# Designing a nanobody against a Vibrio aestuarianus DUF1330 protein

The nanobody covers a surface of helix, strand and loop on a DUF1330 domain-containing protein from Vibrio aestuarianus, where hydrophobic side chains lie alongside acidic ones. All structures and outcomes here are model predictions, and experiments might show something different.

Target sequence: MYEFLVGLEVSNDEVYSDYRSAMKPILKSFGGSFGFDFVVSEVLLSEVDDPINRVFTIRFPSQTAAEAFFSDSEYLKIKAQYFDASVSHTTIISSYEKAT

Starting nanobody: QVQLVESGGGLVQPGGSLRLSCAASGSSSSLNVMGWYRQAPGEQRESVASMNRDGQASYADSVKGRFTISRDNAKNTVALQMNSLKPEDTAVYYCHALRIGRYTMDYYWGQGTQVTVSS

Folding the sequences together gives this model.
Amino acid sequence: MYEFLVGLEVSNDEVYSDYRSAMKPILKSFGGSFGFDFVVSEVLLSEVDDPINRVFTIRFPSQTAAEAFFSDSEYLKIKAQYFDASVSHTTIISSYEKAT
Amino acid sequence: QVQLVESGGGLVQPGGSLRLSCAASGSSSSLNVMGWYRQAPGEQRESVASMNRDGQASYADSVKGRFTISRDNAKNTVALQMNSLKPEDTAVYYCHALRIGRYTMDYYWGQGTQVTVSS
């Protein structure tokens, strides 16, 4: 399994919710899933200057599957329509191989 | 800062061939994915082909068997060999790249190169 720990600055909760609903079927078709998903009450320490108000893990069978998902043409249409309109910044906090 | 520069577009008759090339500058490491999108006038941008660092390729159904993507990881270049071209292949072709770096996930787009297939 290959996993990303992601922090977002979500600027529009409703449009971001639409993004999650639209992308989930595509995510599943690449073998992907979410693990943890948190709304952040307060950032106490960060290695980046960008705000983070949402943190989640997203996982895939392999790094290859993750790269294919993030470059998928249908995913990119959904990203352009919903994600880009609702997220002002994305921080990849970490990415790693995960034992099953 | 990564910059993508396309070349190789032009005018060709139906059934002809073209080879597109794209070079990435400003990155010392291989890009995670490189590929090609196209957009015809009045249409949405669509994926054509992509290739990861391991050489695994993906193609749109409309180009399978006619187009071949290749890349050189050391040079950060990607090419698209387009054979048996049809009028419906007429579009601006954009080089595309995905980089997953420390704290960032970045998408890059080239300026585009025109491909016109006309009798």

Residues are numbered sequentially along each chain, without an antibody numbering scheme. Every substitution is in the nanobody, and each step builds on the best design so far.

## Step 1. What do L98N, R102Y and Y107F do?

In CDR3, L98 grazes target E67, F70 and S71, while R102 forms a salt bridge with target E47. Y107 hydrogen-bonds to the target's F70 backbone and packs against F70, L76 and K79.

The variant scores far below the starting design, with no reliable placement on the target. It gives up a hydrophobic side chain, a charge and a hydroxyl together, so any could be responsible.

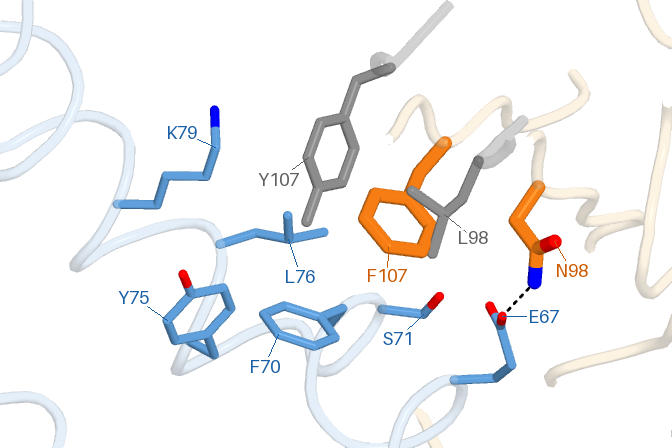
Y107F and L98N near target E67, F70, S71, L76 and K79, with old side chains gray, new ones orange and target residues blue. In every panel, a dashed line is a polar contact in that particular model; the text goes by what most predictions agree on, which may be fewer bonds.

## Step 2. How does Q56V fare with Y107H?

Q56, in CDR2, hydrogen-bonds to target T64, and Y107 lies against target F70, L76 and K79.

Computed binding goes up, and both substitutions carry forward. V56 only brushes T64, and H107 keeps the packing on L76 and K79 but loses the backbone bond. Nanobody N52 gains a hydrogen bond to target E67, so the smaller side chains may let CDR2 settle more favorably.

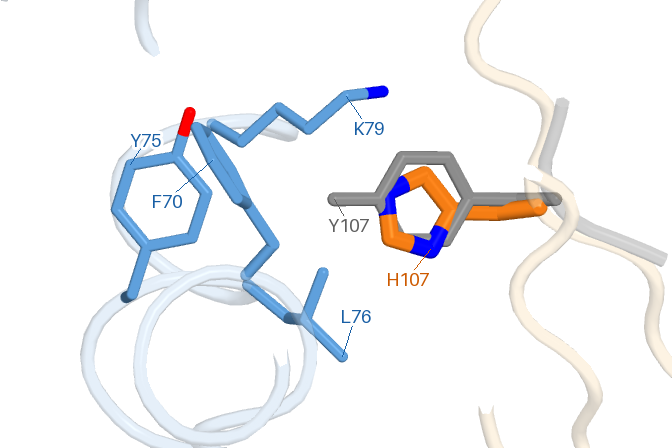
Y107H beside target F70, Y75, L76 and K79.

## Step 3. What comes of N52L, I100V and Y103S?

N52 hydrogen-bonds to target T64 and E67, and I100 rests on target F4. Y103 hydrogen-bonds to target E47, packs against E47, V48, T91 and I93, and pairs backbone to backbone with I92.

The combination is predicted to be very damaging, leaving the binding position uncertain. Leucine cannot make asparagine's side-chain hydrogen bonds, and serine is too small to cover what tyrosine does. Both are plausible causes.

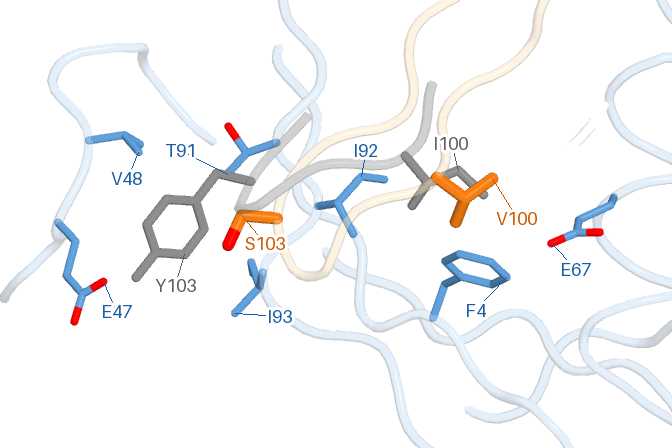
Y103S and I100V with target F4, E47, V48 and T91 to I93.

## Step 4. What happens with N32H and Y103E?

N32, in CDR1, hydrogen-bonds to and packs against target E67. Y103 spans target E47, V48, T91 and I93.

This variant is expected to be a much weaker binder, and no dependable complex emerges. Glutamate would remove the ring and put negative charge near the target's E47, though H32 may also contribute.

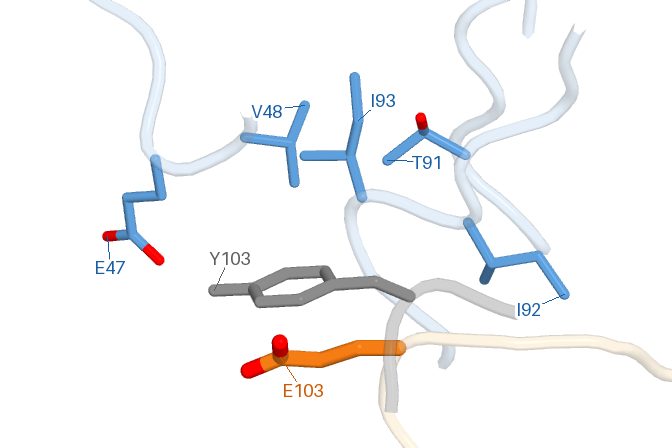
Y103E among target E47, V48 and T91 to I93.

## Step 5. What is the effect of Y103W and T104Y?

Y103 offers its hydroxyl to target E47 and its ring to the surrounding residues. Its neighbor T104 only skims target I92.

The pair is predicted to bind more weakly. W103 keeps the backbone pairing and the packing on E47 and V48, but loses the E47 hydrogen bond and the packing on T91 and I93. Y104 brushes target T90 and I92, and nanobody N52 loses its bond to target T64. Tryptophan seems to fit this patch less well.

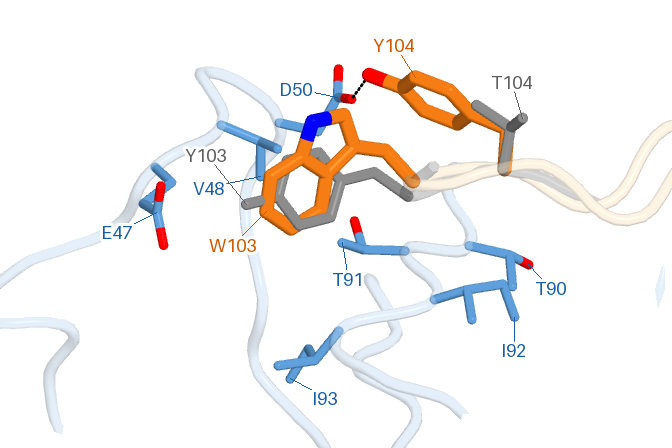
Y103W and T104Y with target E47, V48 and T90 to I93.

## Step 6. How do V56H and L98H work out?

Both original residues touch the target lightly, V56 at T64 and L98 at E67, F70 and S71.

Computed binding goes down sharply, and the nanobody has no convincing position. Such slight contacts do not explain the loss. Leucine might help shape CDR3 in a way that a polar ring cannot.

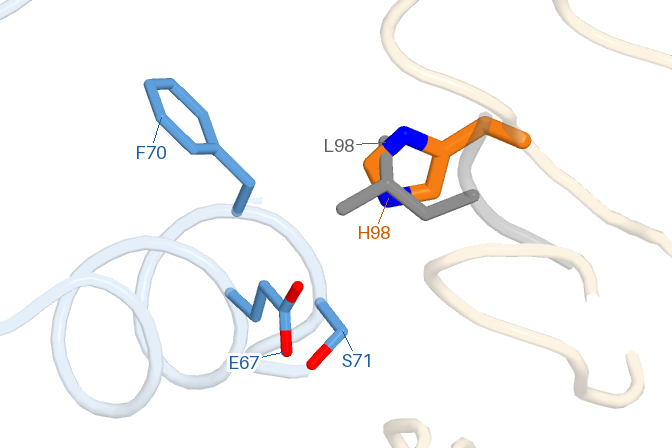
L98H near target E67, F70 and S71.

## Step 7. What follows from L98R and T104V?

L98 sits at the edge of target E67, F70 and S71, and T104 just reaches target I92.

The result scores far below the best design so far and cannot be placed with confidence. Arginine might seem a good partner for E67, but it may be too long or polar here. The effect of V104 cannot be separated out.

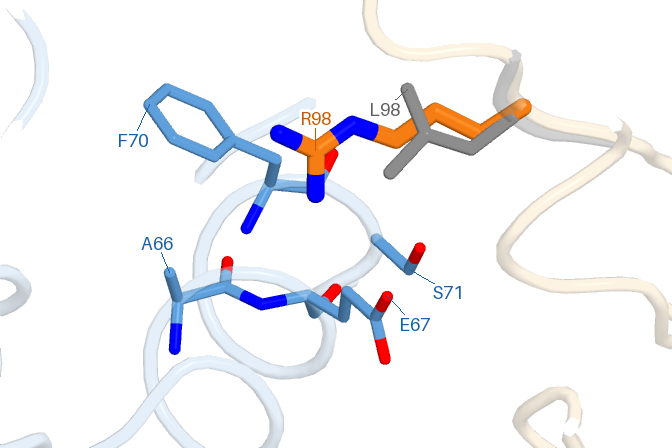
L98R laid onto the earlier design's pose, with target A66, E67, F70 and S71.

## Step 8. What do N32Y, N52Y and Y103D bring?

Both asparagines hydrogen-bond to target E67, N52 also to T64, and Y103 bonds to target E47.

A far weaker binder is expected, with no settled arrangement on the target. Two bulky rings could crowd E67, while aspartate would face the like charge of E47.

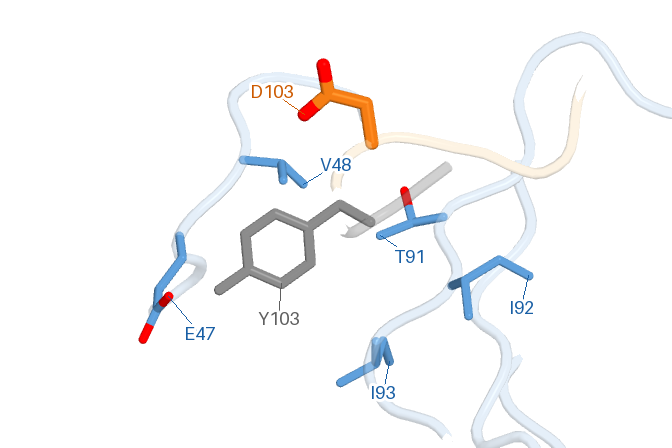
Y103D laid onto the earlier design's pose, with target E47, V48 and T91 to I93.

## Step 9. How does the design respond to N32S, L98N and Y103H?

N32 bonds to target E67, L98 lies lightly beside it, and Y103 covers the patch around target V48.

These substitutions are predicted to be severely damaging, and the complex becomes uncertain. Histidine keeps a ring but is shorter and more polar than tyrosine. With L98 and N32 also replaced, its share is unknown.

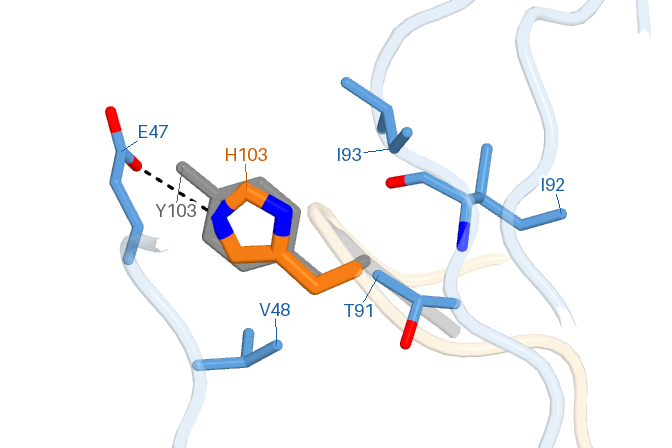
Y103H facing target E47, V48 and T91 to I93.

## Step 10. What about N32K, V56Y and Y103F?

N32 hydrogen-bonds to target E67, V56 grazes target T64, and Y103 hydrogen-bonds to target E47.

Computed binding goes down. F103 preserves tyrosine's packing and backbone pairing but has no hydroxyl for E47. K32 packs against E67 without bonding to it, and Y56 packs against T64. The added packing apparently fails to make up for the lost hydrogen bonds.

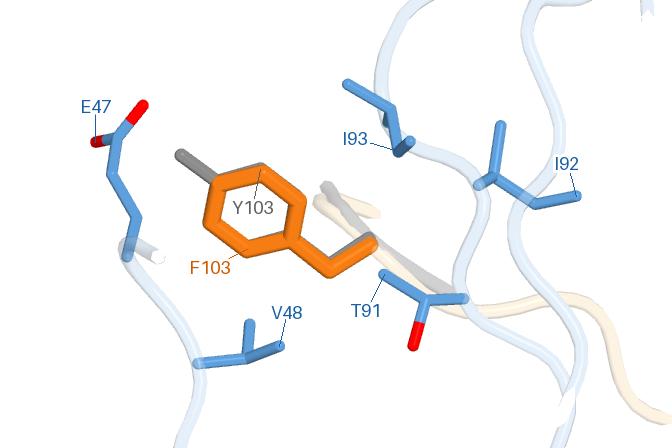
Y103F against target E47, V48 and T91 to I93.

## Step 11. Where do N32D, R102Y and Y103E lead?

N32 engages target E67, while R102 and Y103 hold target E47 through a salt bridge and a hydrogen bond.

The variant is predicted to bind far more weakly, without a trustworthy placement. Repulsion is a likely reason, since two acids are added and a positive charge removed opposite two target glutamates.

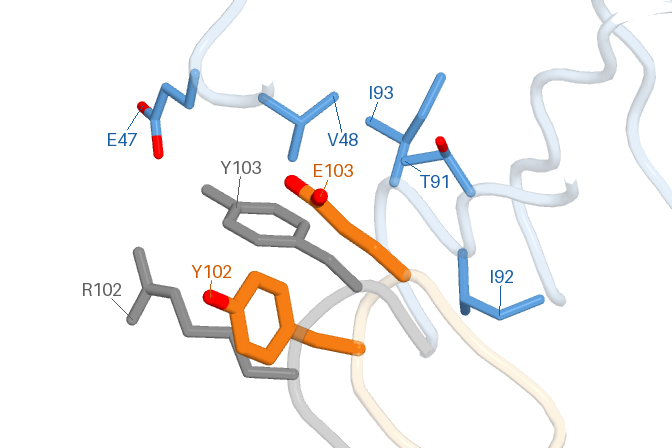
Y103E and R102Y laid onto the earlier design's pose, with target E47, V48 and T91 to I93.

## Step 12. What changes with A57T and S58R?

Neither A57 nor S58, both in CDR2, makes lasting contact with the target.

The pair is predicted to be advantageous and joins the best design so far. T57 still makes no steady contact, but R58 packs against target A68. Arginine's long side chain probably extends the interface, although it is not tested alone.

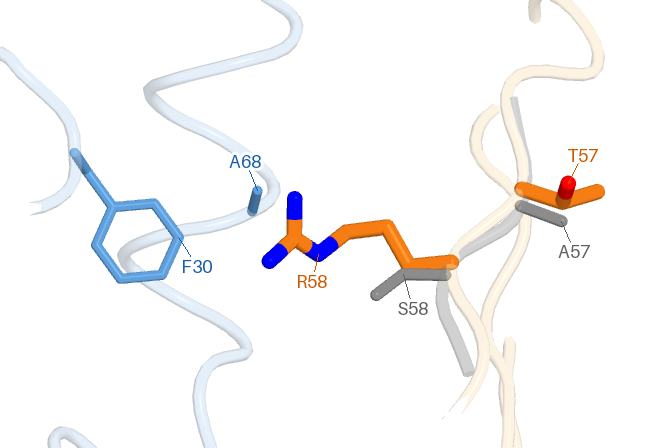
S58R and A57T with target F30 and A68.

## Step 13. What is the result of S30G, V33L and T104S?

In CDR1, S30 has no steady target contact and V33 packs against target E67. T104 grazes target I92.

The set is predicted to be tolerated, scoring about level, and is not kept. The new residues have much the same contacts as the old. Nanobody L98 gains packing on target E67, and H107 bonds to the target's F70 backbone. These gains may be offset as N32 loses its bond to target E67, Y37 its packing on target S73, and M105 its packing on target I92.

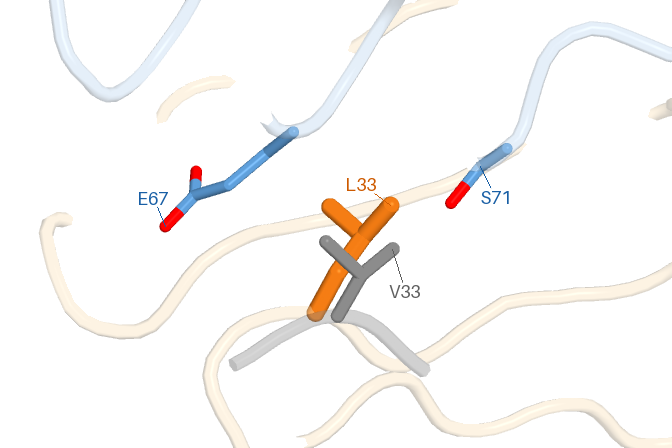
V33L beside target E67 and S71.

## Step 14. How do V33L and T104S fare alongside I100L?

V33 rests on target E67, T104 skims target I92, and I100 packs against target F4.

This design scores above the best so far, and all three substitutions carry forward. Each keeps its target partner. L98 and H107 make the same gains as in step 13, and N32 and Y37 take the same losses, while H107 loses its packing on target L76. The two variants differ only at positions 30 and 100, so leucine may suit F4 better, or keeping S30 may matter.

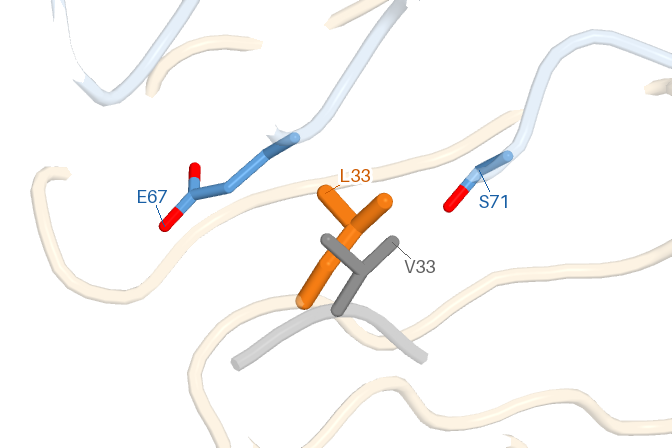
V33L with target E67 and S71.

## Step 15. What do N32Y and L100G do?

N32 now only brushes target Q63 and E67, while L100 lies on target F4.

Computed binding goes down steeply, with no reliable complex. Glycine leaves no side chain to cover F4 and may loosen CDR3, and tyrosine could be too bulky at position 32.

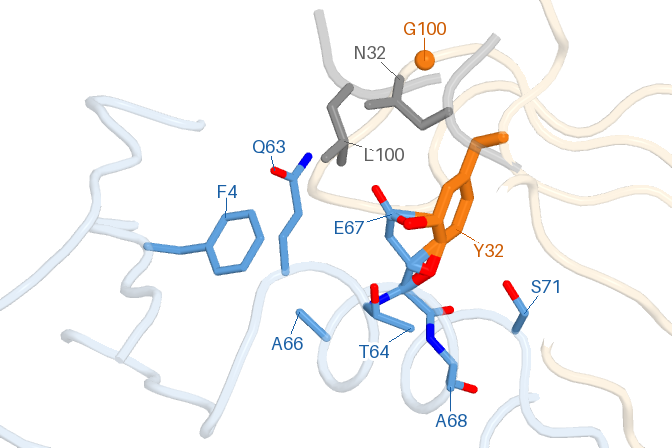
N32Y and L100G with target F4, Q63, T64 and E67.

## Step 16. What happens with L98R and L100I?

L98 packs against target E67, and L100 against target F4.

The variant is expected to be a much weaker binder, and its position is unresolved. Earlier designs sit well with I100, so suspicion falls mainly on R98, which step 7 also includes.

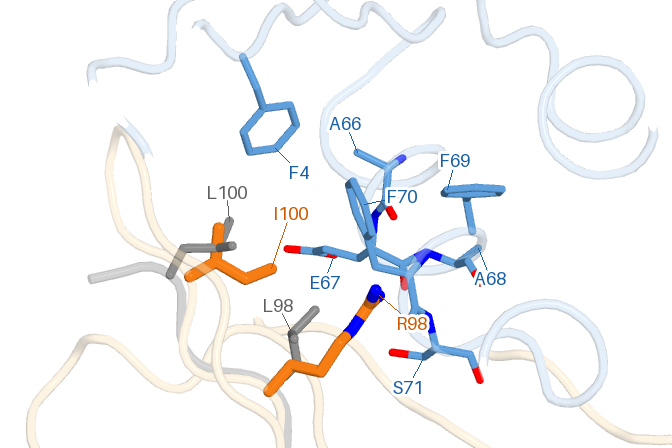
L98R and L100I laid onto the earlier design's pose, with target F4, E67, F70 and S71.

## Step 17. How do L100Q, S104F and M105W perform?

L100 touches target F4, S104 grazes target I92, and M105 packs against target F4 and F70.

The design scores far below the best so far, despite new contacts. Q100 stays on F4 and hydrogen-bonds to target S95. F104 packs against target F4, V6, F70, T90 and I92, and W105 adds target E67. However, nanobody Y103 loses its bond to target E47 and its packing on V48, and L33 leaves E67. The large rings may shift CDR3 out of its favored position.

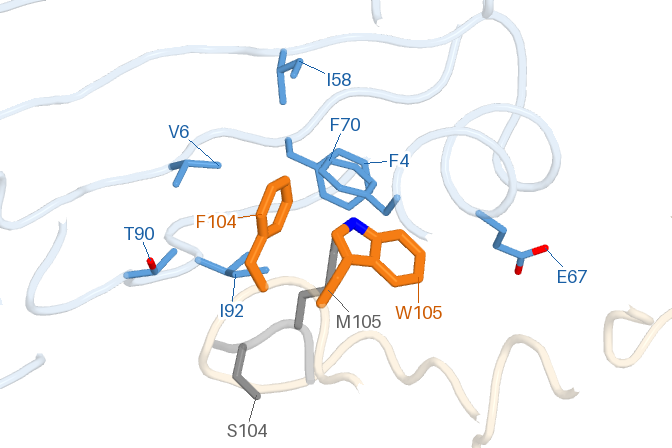
M105W and S104F with target F4, V6, E67, F70, T90 and I92.

## Step 18. What comes of N32R and L100H?

N32 lightly touches target Q63 and E67, and L100 covers target F4.

The pair is predicted to bind more weakly and is dropped. R32 forms a salt bridge with E67, and Y103 gains packing on target T91, but H100 leaves F4 and only grazes Q63. The lost hydrophobic contact probably outweighs an exposed charge pair.

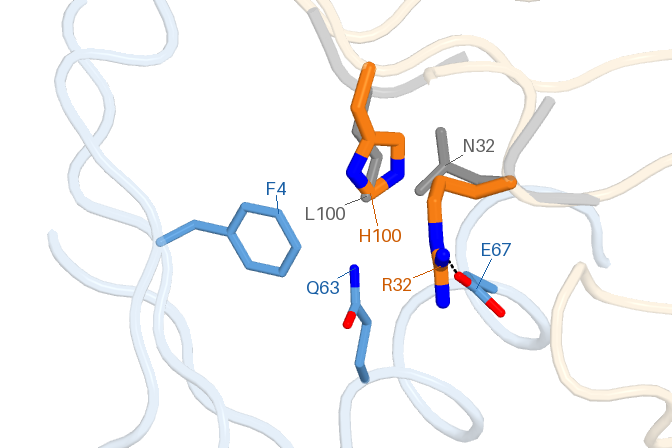
L100H and N32R with target F4, Q63 and E67.

## What does this target want from a binder?

The best design overall comes from step 14 and carries V33L, Q56V, A57T, S58R, I100L, T104S and Y107H. It scores far above the start, with a confidently predicted interface.

Final nanobody: QVQLVESGGGLVQPGGSLRLSCAASGSSSSLNLMGWYRQAPGEQRESVASMNRDGVTRYADSVKGRFTISRDNAKNTVALQMNSLKPEDTAVYYCHALRLGRYSMDHYWGQGTQVTVSS

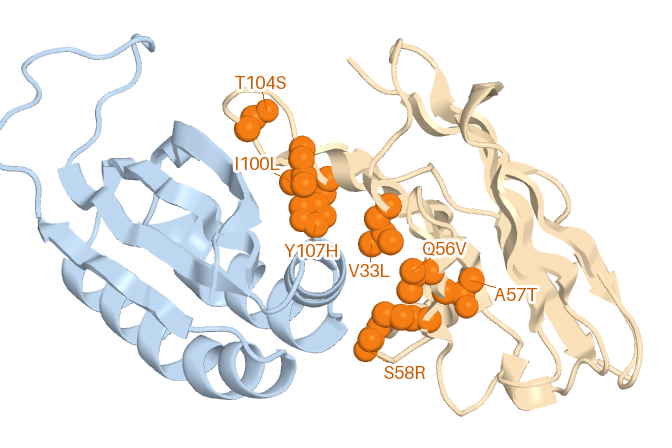
The whole final complex, with the target pale blue, the nanobody pale orange and side chains that differ from the start as orange spheres.

In CDR3, the predictions favor tyrosine at 103, which bonds to target E47, packs against V48 and I93, and pairs with the I92 backbone. They favor aliphatic side chains nearby, with L98 against target E67, L100 on target F4, and M105 on target F4 and F70. Position 104 stays small, and H107 bonds to the target's F70 backbone.

Along the target's helices, the favored design uses N52 to hydrogen-bond with target T64 and E67, while L33, V56 and R58 pack against target E67, T64 and A68, respectively. The framework helps too: Y37 bonds to the target's S71 backbone, and Y37 and W109 lie on target L76.

The predictions disfavor acids facing target E47 or E67, polar replacements for L98 or L100, large rings at 104 and 105, and every tested replacement for Y103. Because substitutions come in groups, these patterns are firmer than any verdict on a single residue.